Interviewer: The target is a group-specific protein from Bacillaceae, possibly a single domain of it: MGRMKRILVWGIVVGLLLVSYYPLKLRGALAQEENPMRHLLAIMKVDFTTSQYEKVSKDEFGNIYISNSSHRPLKDYMRQHGWKFTEQYGSGLEFEKDGNKTVVVLRHYSGFYNLWHVPFEVLE

The starting nanobody, numbered sequentially along its chain, is: EVQLQASGGGLVQAGGSLRLSCAASRSYFSRYINGWYRQAPGKQRELVASITSDGSTNYPDSVKGRFAISRDNAENTVYLQMNSLKPEDTAVYYCNTQFPGGLEFWGQGTQVTVSS

Backbone model:
Amino acid sequence: MGRMKRILVWGIVVGLLLVSYYPLKLRGALAQEENPMRHLLAIMKVDFTTSQYEKVSKDEFGNIYISNSSHRPLKDYMRQHGWKFTEQYGSGLEFEKDGNKTVVVLRHYSGFYNLWHVPFEVLE
Amino acid sequence: EVQLQASGGGLVQAGGSLRLSCAASRSYFSRYINGWYRQAPGKQRELVASITSDGSTNYPDSVKGRFAISRDNAENTVYLQMNSLKPEDTAVYYCNTQFPGGLEFWGQGTQVTVSS
């Protein structure tokens, strides 16, 4: 077996393992999303790179990001935009900037990740 | 702590009108879906009006044309105007706000009683 064929075989094996790993880890969570491939690519970036979070979608209210299961990436994002955490009530984390208040809504995703909805006003 | 405060209920004769108010403690509530629900004794809570961030409204057939939801962003208040009231409209009325991701807040109920 030549070197080129060994590289190809290992590429296929690694690809098949990744294809198997993520369906088990996510337990069907991807099937509920409008764009499951973008969610998967974002998850892989969070898992295999230094990226703390990735944008996965947006709606009429704001941008939706994914991160690991801690609150630190979300709080760091908000602090970088000048927002100070004030309180949490349920899945809503409230922030304040210059007397204005906003809420970031956090949803657990498959038990290993957080999705967070950041209102567009955060960037203003 | 109280995030939504519902008020304006009371006793009214059939054919009368009432205006319910739902005051939010935070201005950002108005950027999401605001709604009014009602629950009569022994029945499930049902939607009677909703208003989206862009101002689009939705009503079930049982109240369409009689009830009107509106929002005053300057006062952080959502209203339900109820006209041509019927005894079957008797219920406890609740306001809520639905955020993306399944977070929602509910106001305390306000009793509406319509006598025949």

Designer: All structures and outcomes here are computed rather than measured, with each effect judged at the predicted interface.

Interviewer: What happens when the nanobody takes R26E, Y32K and L103I?

Designer: Predicted affinity is far lower, with no reliable binding pose, so the starting design remains the running best. In CDR1, R26 forms salt bridges with the target's E87 and E94, which glutamate would probably repel. The binder's Y32 and L103 touch target F61 and V105 respectively, so their replacement may contribute.

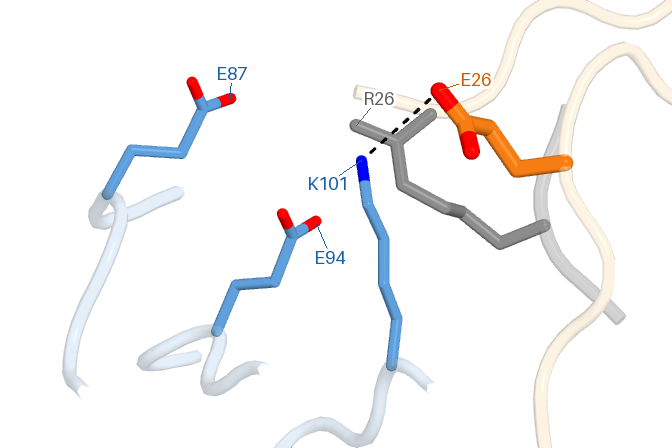
R26E beside target E87, E94 and K101, with the old side chain gray, the new one orange and target residues blue. These views use one predicted model apiece and draw its polar contacts as dashes; some don't hold up in repeat predictions, and the text doesn't count them.

Interviewer: What about Y28R, I33L and P100F?

Designer: The predicted loss is large, and the pose is uncertain. The binder's Y28 hydrogen-bonds to target E94 and lies against K101, T102 and V103, while P100 in CDR3 meets target F61 and H117. Arginine may clash electrically with that lysine, and phenylalanine may crowd the proline's site. I33 has no lasting target contact.

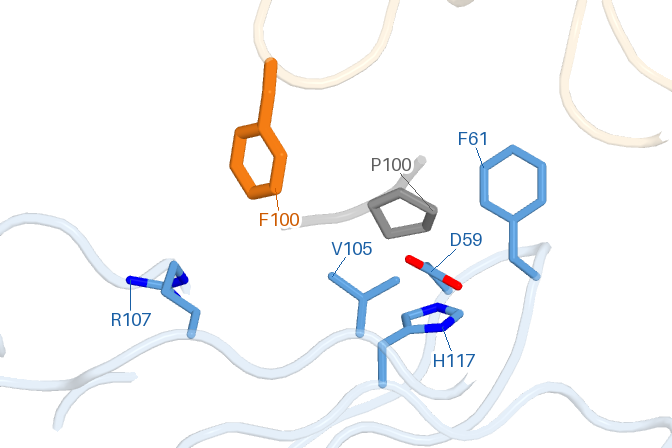
P100F laid onto the earlier pose, near target F61, V105 and H117.

Interviewer: And R26S alone?

Designer: Computed binding drops sharply, leaving no dependable pose. Serine is short and uncharged, so this design seems to rely on arginine reaching target E87 and E94.

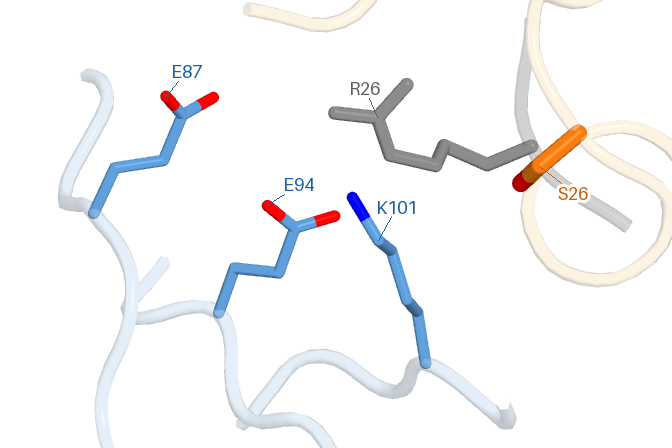
R26S laid onto the earlier pose, with target E87, E94 and K101.

Interviewer: How does S53L fare in CDR2?

Designer: It is predicted to be damaging. The binder's serine sits against target F61. Leucine may be too long there, though its placement is too uncertain to tell.

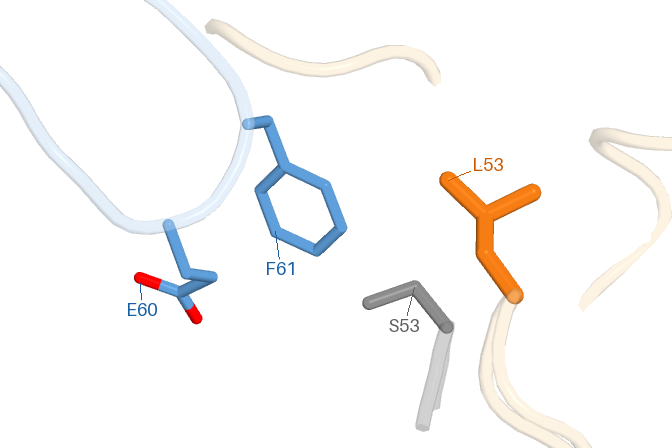
S53L beside target E60 and F61.

Interviewer: What if R26K comes with F99G, L103M and F105N?

Designer: That gives a large predicted loss and no trustworthy complex. Lysine keeps the charge, but the binder gives up F99's ring against target V103 and V105, and F105's against target Y89. Methionine also alters the contact with V105. Lost hydrophobic packing is plausible, but no mutation is isolated.

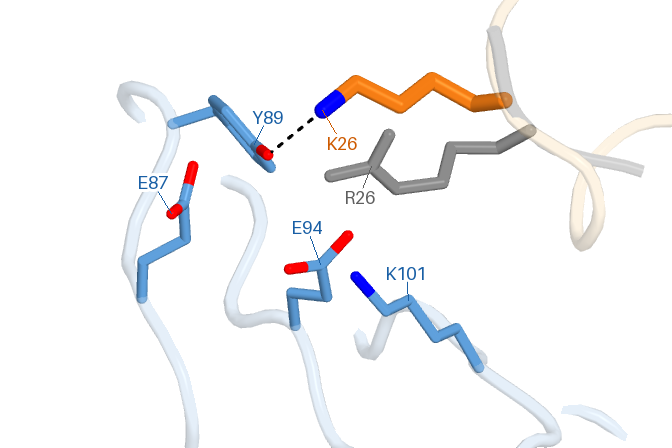
R26K with target E87, Y89, E94 and K101.

Interviewer: Next is Y28T with Y32P, S53G and F105W.

Designer: Predicted affinity is lower, and the docking is unresolved. Threonine probably cannot span Y28's site from target E94 to V103. Proline and glycine replace side chains touching target F61, and tryptophan needs more room beside target Y89.

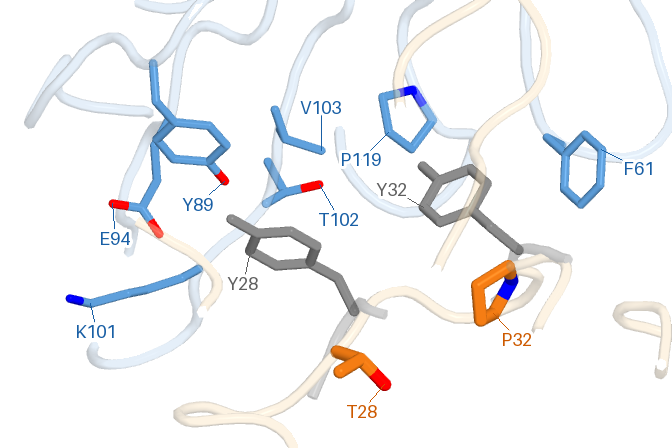
Y28T and Y32P laid onto the earlier pose, near target F61, E94 and V103.

Interviewer: And the mutant with R26H, Y28V and Y32L?

Designer: Computed binding goes far down, without a credible pose. Mostly neutral histidine is a poor partner for target E87 and E94, valine lacks tyrosine's hydroxyl for E94, and leucine offers target F61 no ring. Any of these could matter.

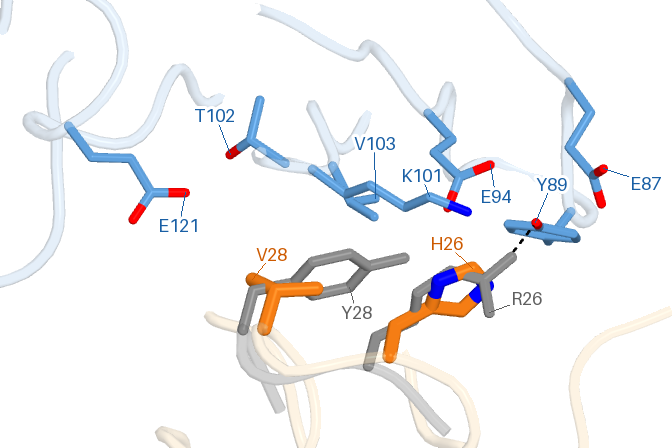
Y28V and R26H with target E87, E94, K101 and V103.

Interviewer: What do R26S, S53V, F99V and G101L do together?

Designer: They are predicted to be advantageous, and this mutant becomes the running best. In CDR3, G101 only grazes target V105 and R107, whereas leucine nestles among I64, V105, L106, R107, L115, W116 and H117. Filling that largely hydrophobic site may outweigh the lost salt bridges, although no mutant isolates it. The binder's V53 still meets target F61, and V99 keeps V105 but loses V103. The pose shifts, and the binder's Y28 gives up its hydrogen bond to target E94.

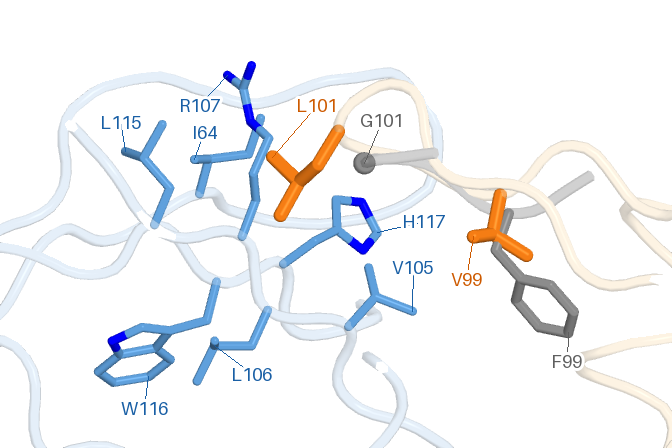
G101L and F99V with target I64, V105, R107, L115, W116 and H117.

Interviewer: What does reverting with S26R do?

Designer: Computed binding goes up, making this the running best. Serine has no stable partner, while arginine restores the salt bridges to target E87 and E94 and leans on Y89. The binder's E1 also gains a hydrogen bond to the backbone of target S91. That acidic patch appears to favor arginine in both settings.

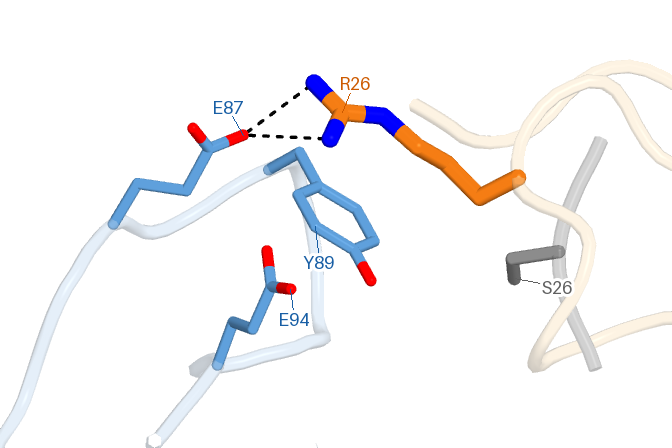
S26R near target E87, Y89 and E94, with the old binder laid onto the new pose.

Interviewer: From there, what about R26S, Y28F, Y32H and V99A?

Designer: Predicted affinity is much lower. The salt bridges vanish, and alanine only brushes target V105, where valine sits snugly. The binder's F28 trades target T102 for V105 while keeping V103, and H32 still meets target F61. Losing arginine probably contributes, given the single mutations at that position.

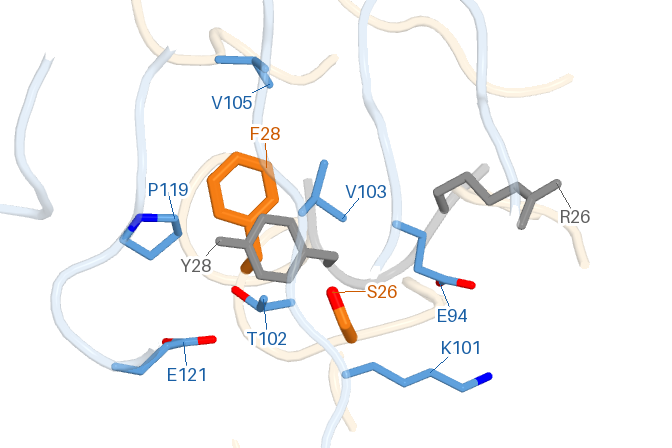
Y28F and R26S with target E94, K101, V103 and V105.

Interviewer: And I33T by itself in CDR1?

Designer: It is predicted to be strongly damaging. Neither side chain holds a steady contact with the target, so direct contacts don't explain it. Elsewhere, the binder's E1 loses target G90 and S91, and its F29 loses target V103, suggesting an indirect effect.

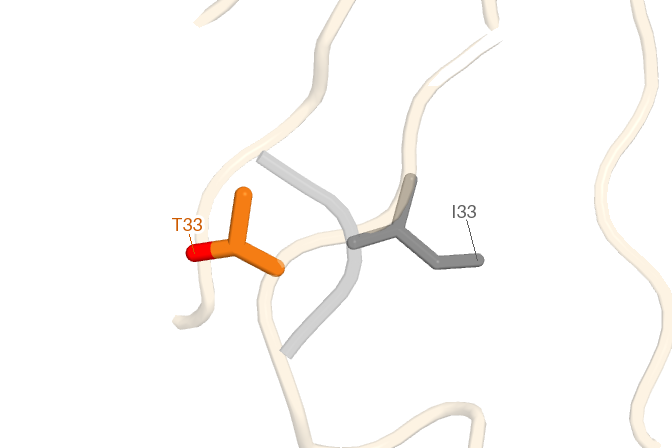
I33T, with no target residue close enough to be drawn.

Interviewer: How about Y28M, Y32W and L101I?

Designer: The result is a large predicted loss with no settled pose. The binder's L101 fills its site and makes a backbone hydrogen bond to target R107; isoleucine branches nearer the backbone and may fit differently. But methionine also replaces the ring against target T102 and V103, and tryptophan adds bulk beside F61.

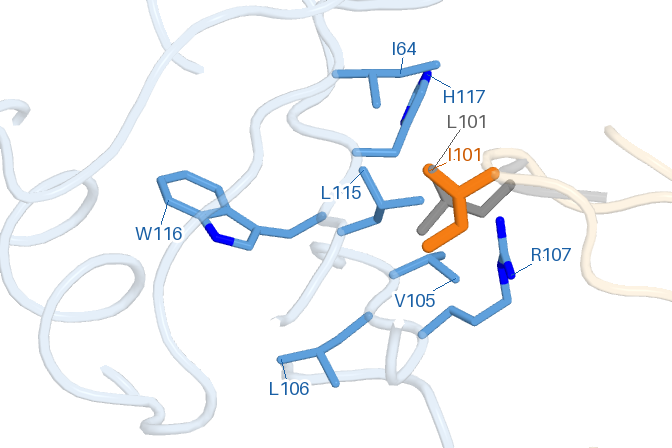
L101I among target I64, V105, R107, L115 and H117.

Interviewer: What follows from Y28N, F29L, R31K and L101G?

Designer: Computed binding falls steeply, and the arrangement is doubtful. Glycine would empty leucine's site. The binder also loses the rings of Y28, against target T102 and V103, and F29, against target Y89, V103 and V105. Lysine might preserve R31's salt bridge to target E121.

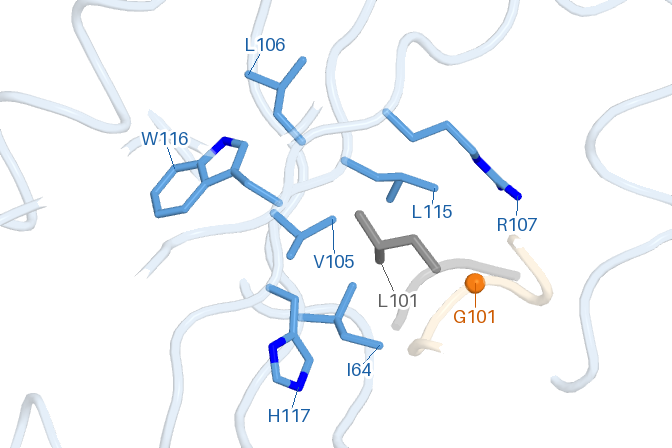
L101G laid onto the earlier pose, among target I64, V105, L115 and W116.

Interviewer: And Y28T, V53S, P100T and L101G?

Designer: Predicted affinity is far lower, with no convincing pose. Besides removing leucine and Y28's ring, this mutant puts polar side chains against target F61 and H117, where valine and proline sit. The starting design has both S53 and G101, so neither rules out a predicted complex.

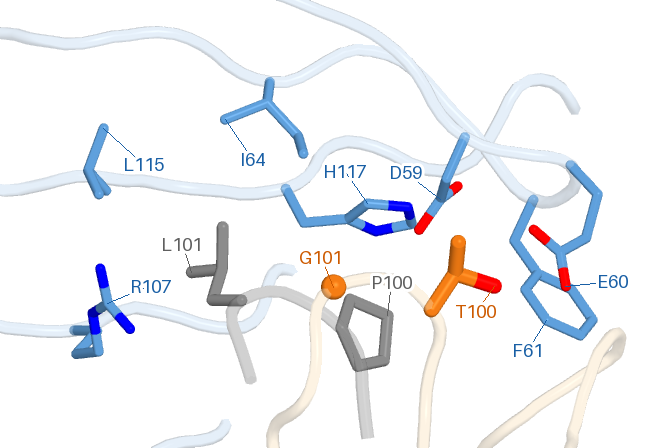
L101G and P100T laid onto the earlier pose, near target F61, I64 and H117.

Interviewer: What about F29H, I33T and V99F?

Designer: This is a predicted gain, and the mutant becomes the running best. The binder's F99 reaches target V103 as well as V105, while H29 gives up phenylalanine's contacts with those valines and Y89. One ring may be taking over from the other. The binder's R26 gains a hydrogen bond to target Y89. T33 still makes no lasting target contact, so its earlier cost apparently depends on context.

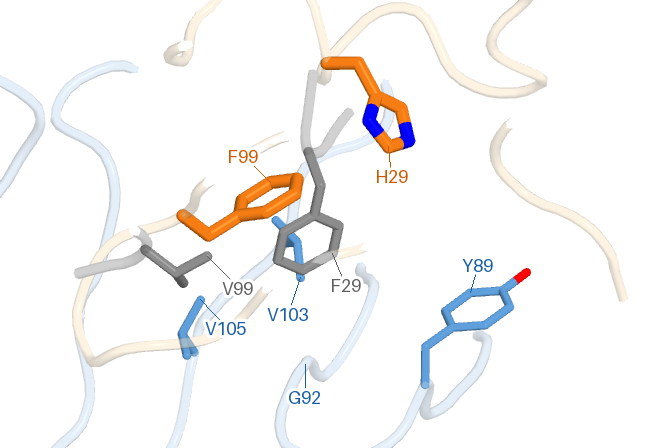
F29H and V99F with target Y89, G92, V103 and V105.

Interviewer: And R26Y, Y28S, F99N and L103H?

Designer: They are predicted to be severely damaging, and no clear pose emerges. Tyrosine cannot keep R26's salt bridge to target E94, and serine is probably too short to replace Y28's hydrogen bond there. Asparagine and histidine bring polar groups to where F99 and L103 cover target V105.

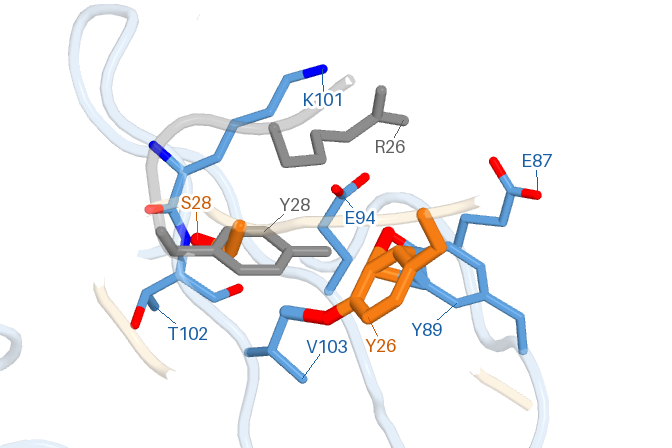
Y28S and R26Y with target Y89, E94, K101 and V103.

Interviewer: Which design comes out best overall?

Designer: The one carrying F29H, I33T, S53V and G101L relative to the start. Its predicted affinity is far higher, and its interface is confidently modelled: EVQLQASGGGLVQAGGSLRLSCAASRSYHSRYTNGWYRQAPGKQRELVASITVDGSTNYPDSVKGRFAISRDNAENTVYLQMNSLKPEDTAVYYCNTQFPLGLEFWGQGTQVTVSS

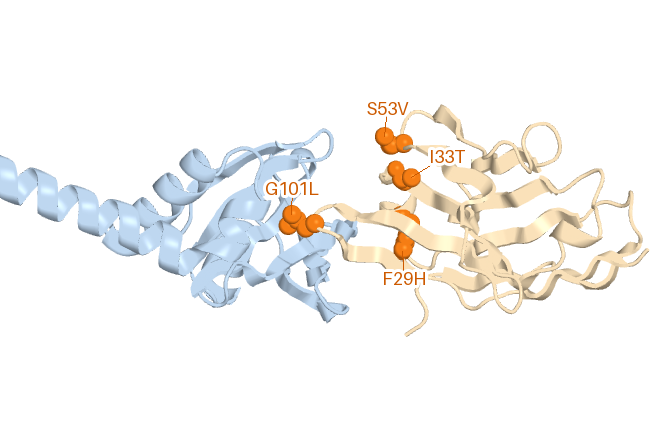
The final complex, target pale blue and binder pale orange, with side chains that differ from the start as orange spheres.

Interviewer: What does this target want from a binder?

Designer: The predictions favor arginine at binder position 26, by target E87 and E94, which is the best-isolated preference. They also favor leucine at 101, among target V105, R107, L115, W116 and H117, and hydrophobic cover for target V103 and V105 from the binder's Y28, F99 and L103. The best design keeps Y32, V53 and P100 around target F61, F105 against target Y89, and R31 paired with target E121, though these preferences are less certain.

The predictions argue against losing arginine at 26, placing leucine at 53, or stripping several hydrophobic contacts at once. Even a position without target contacts, such as 33, needs judging alongside the other mutations.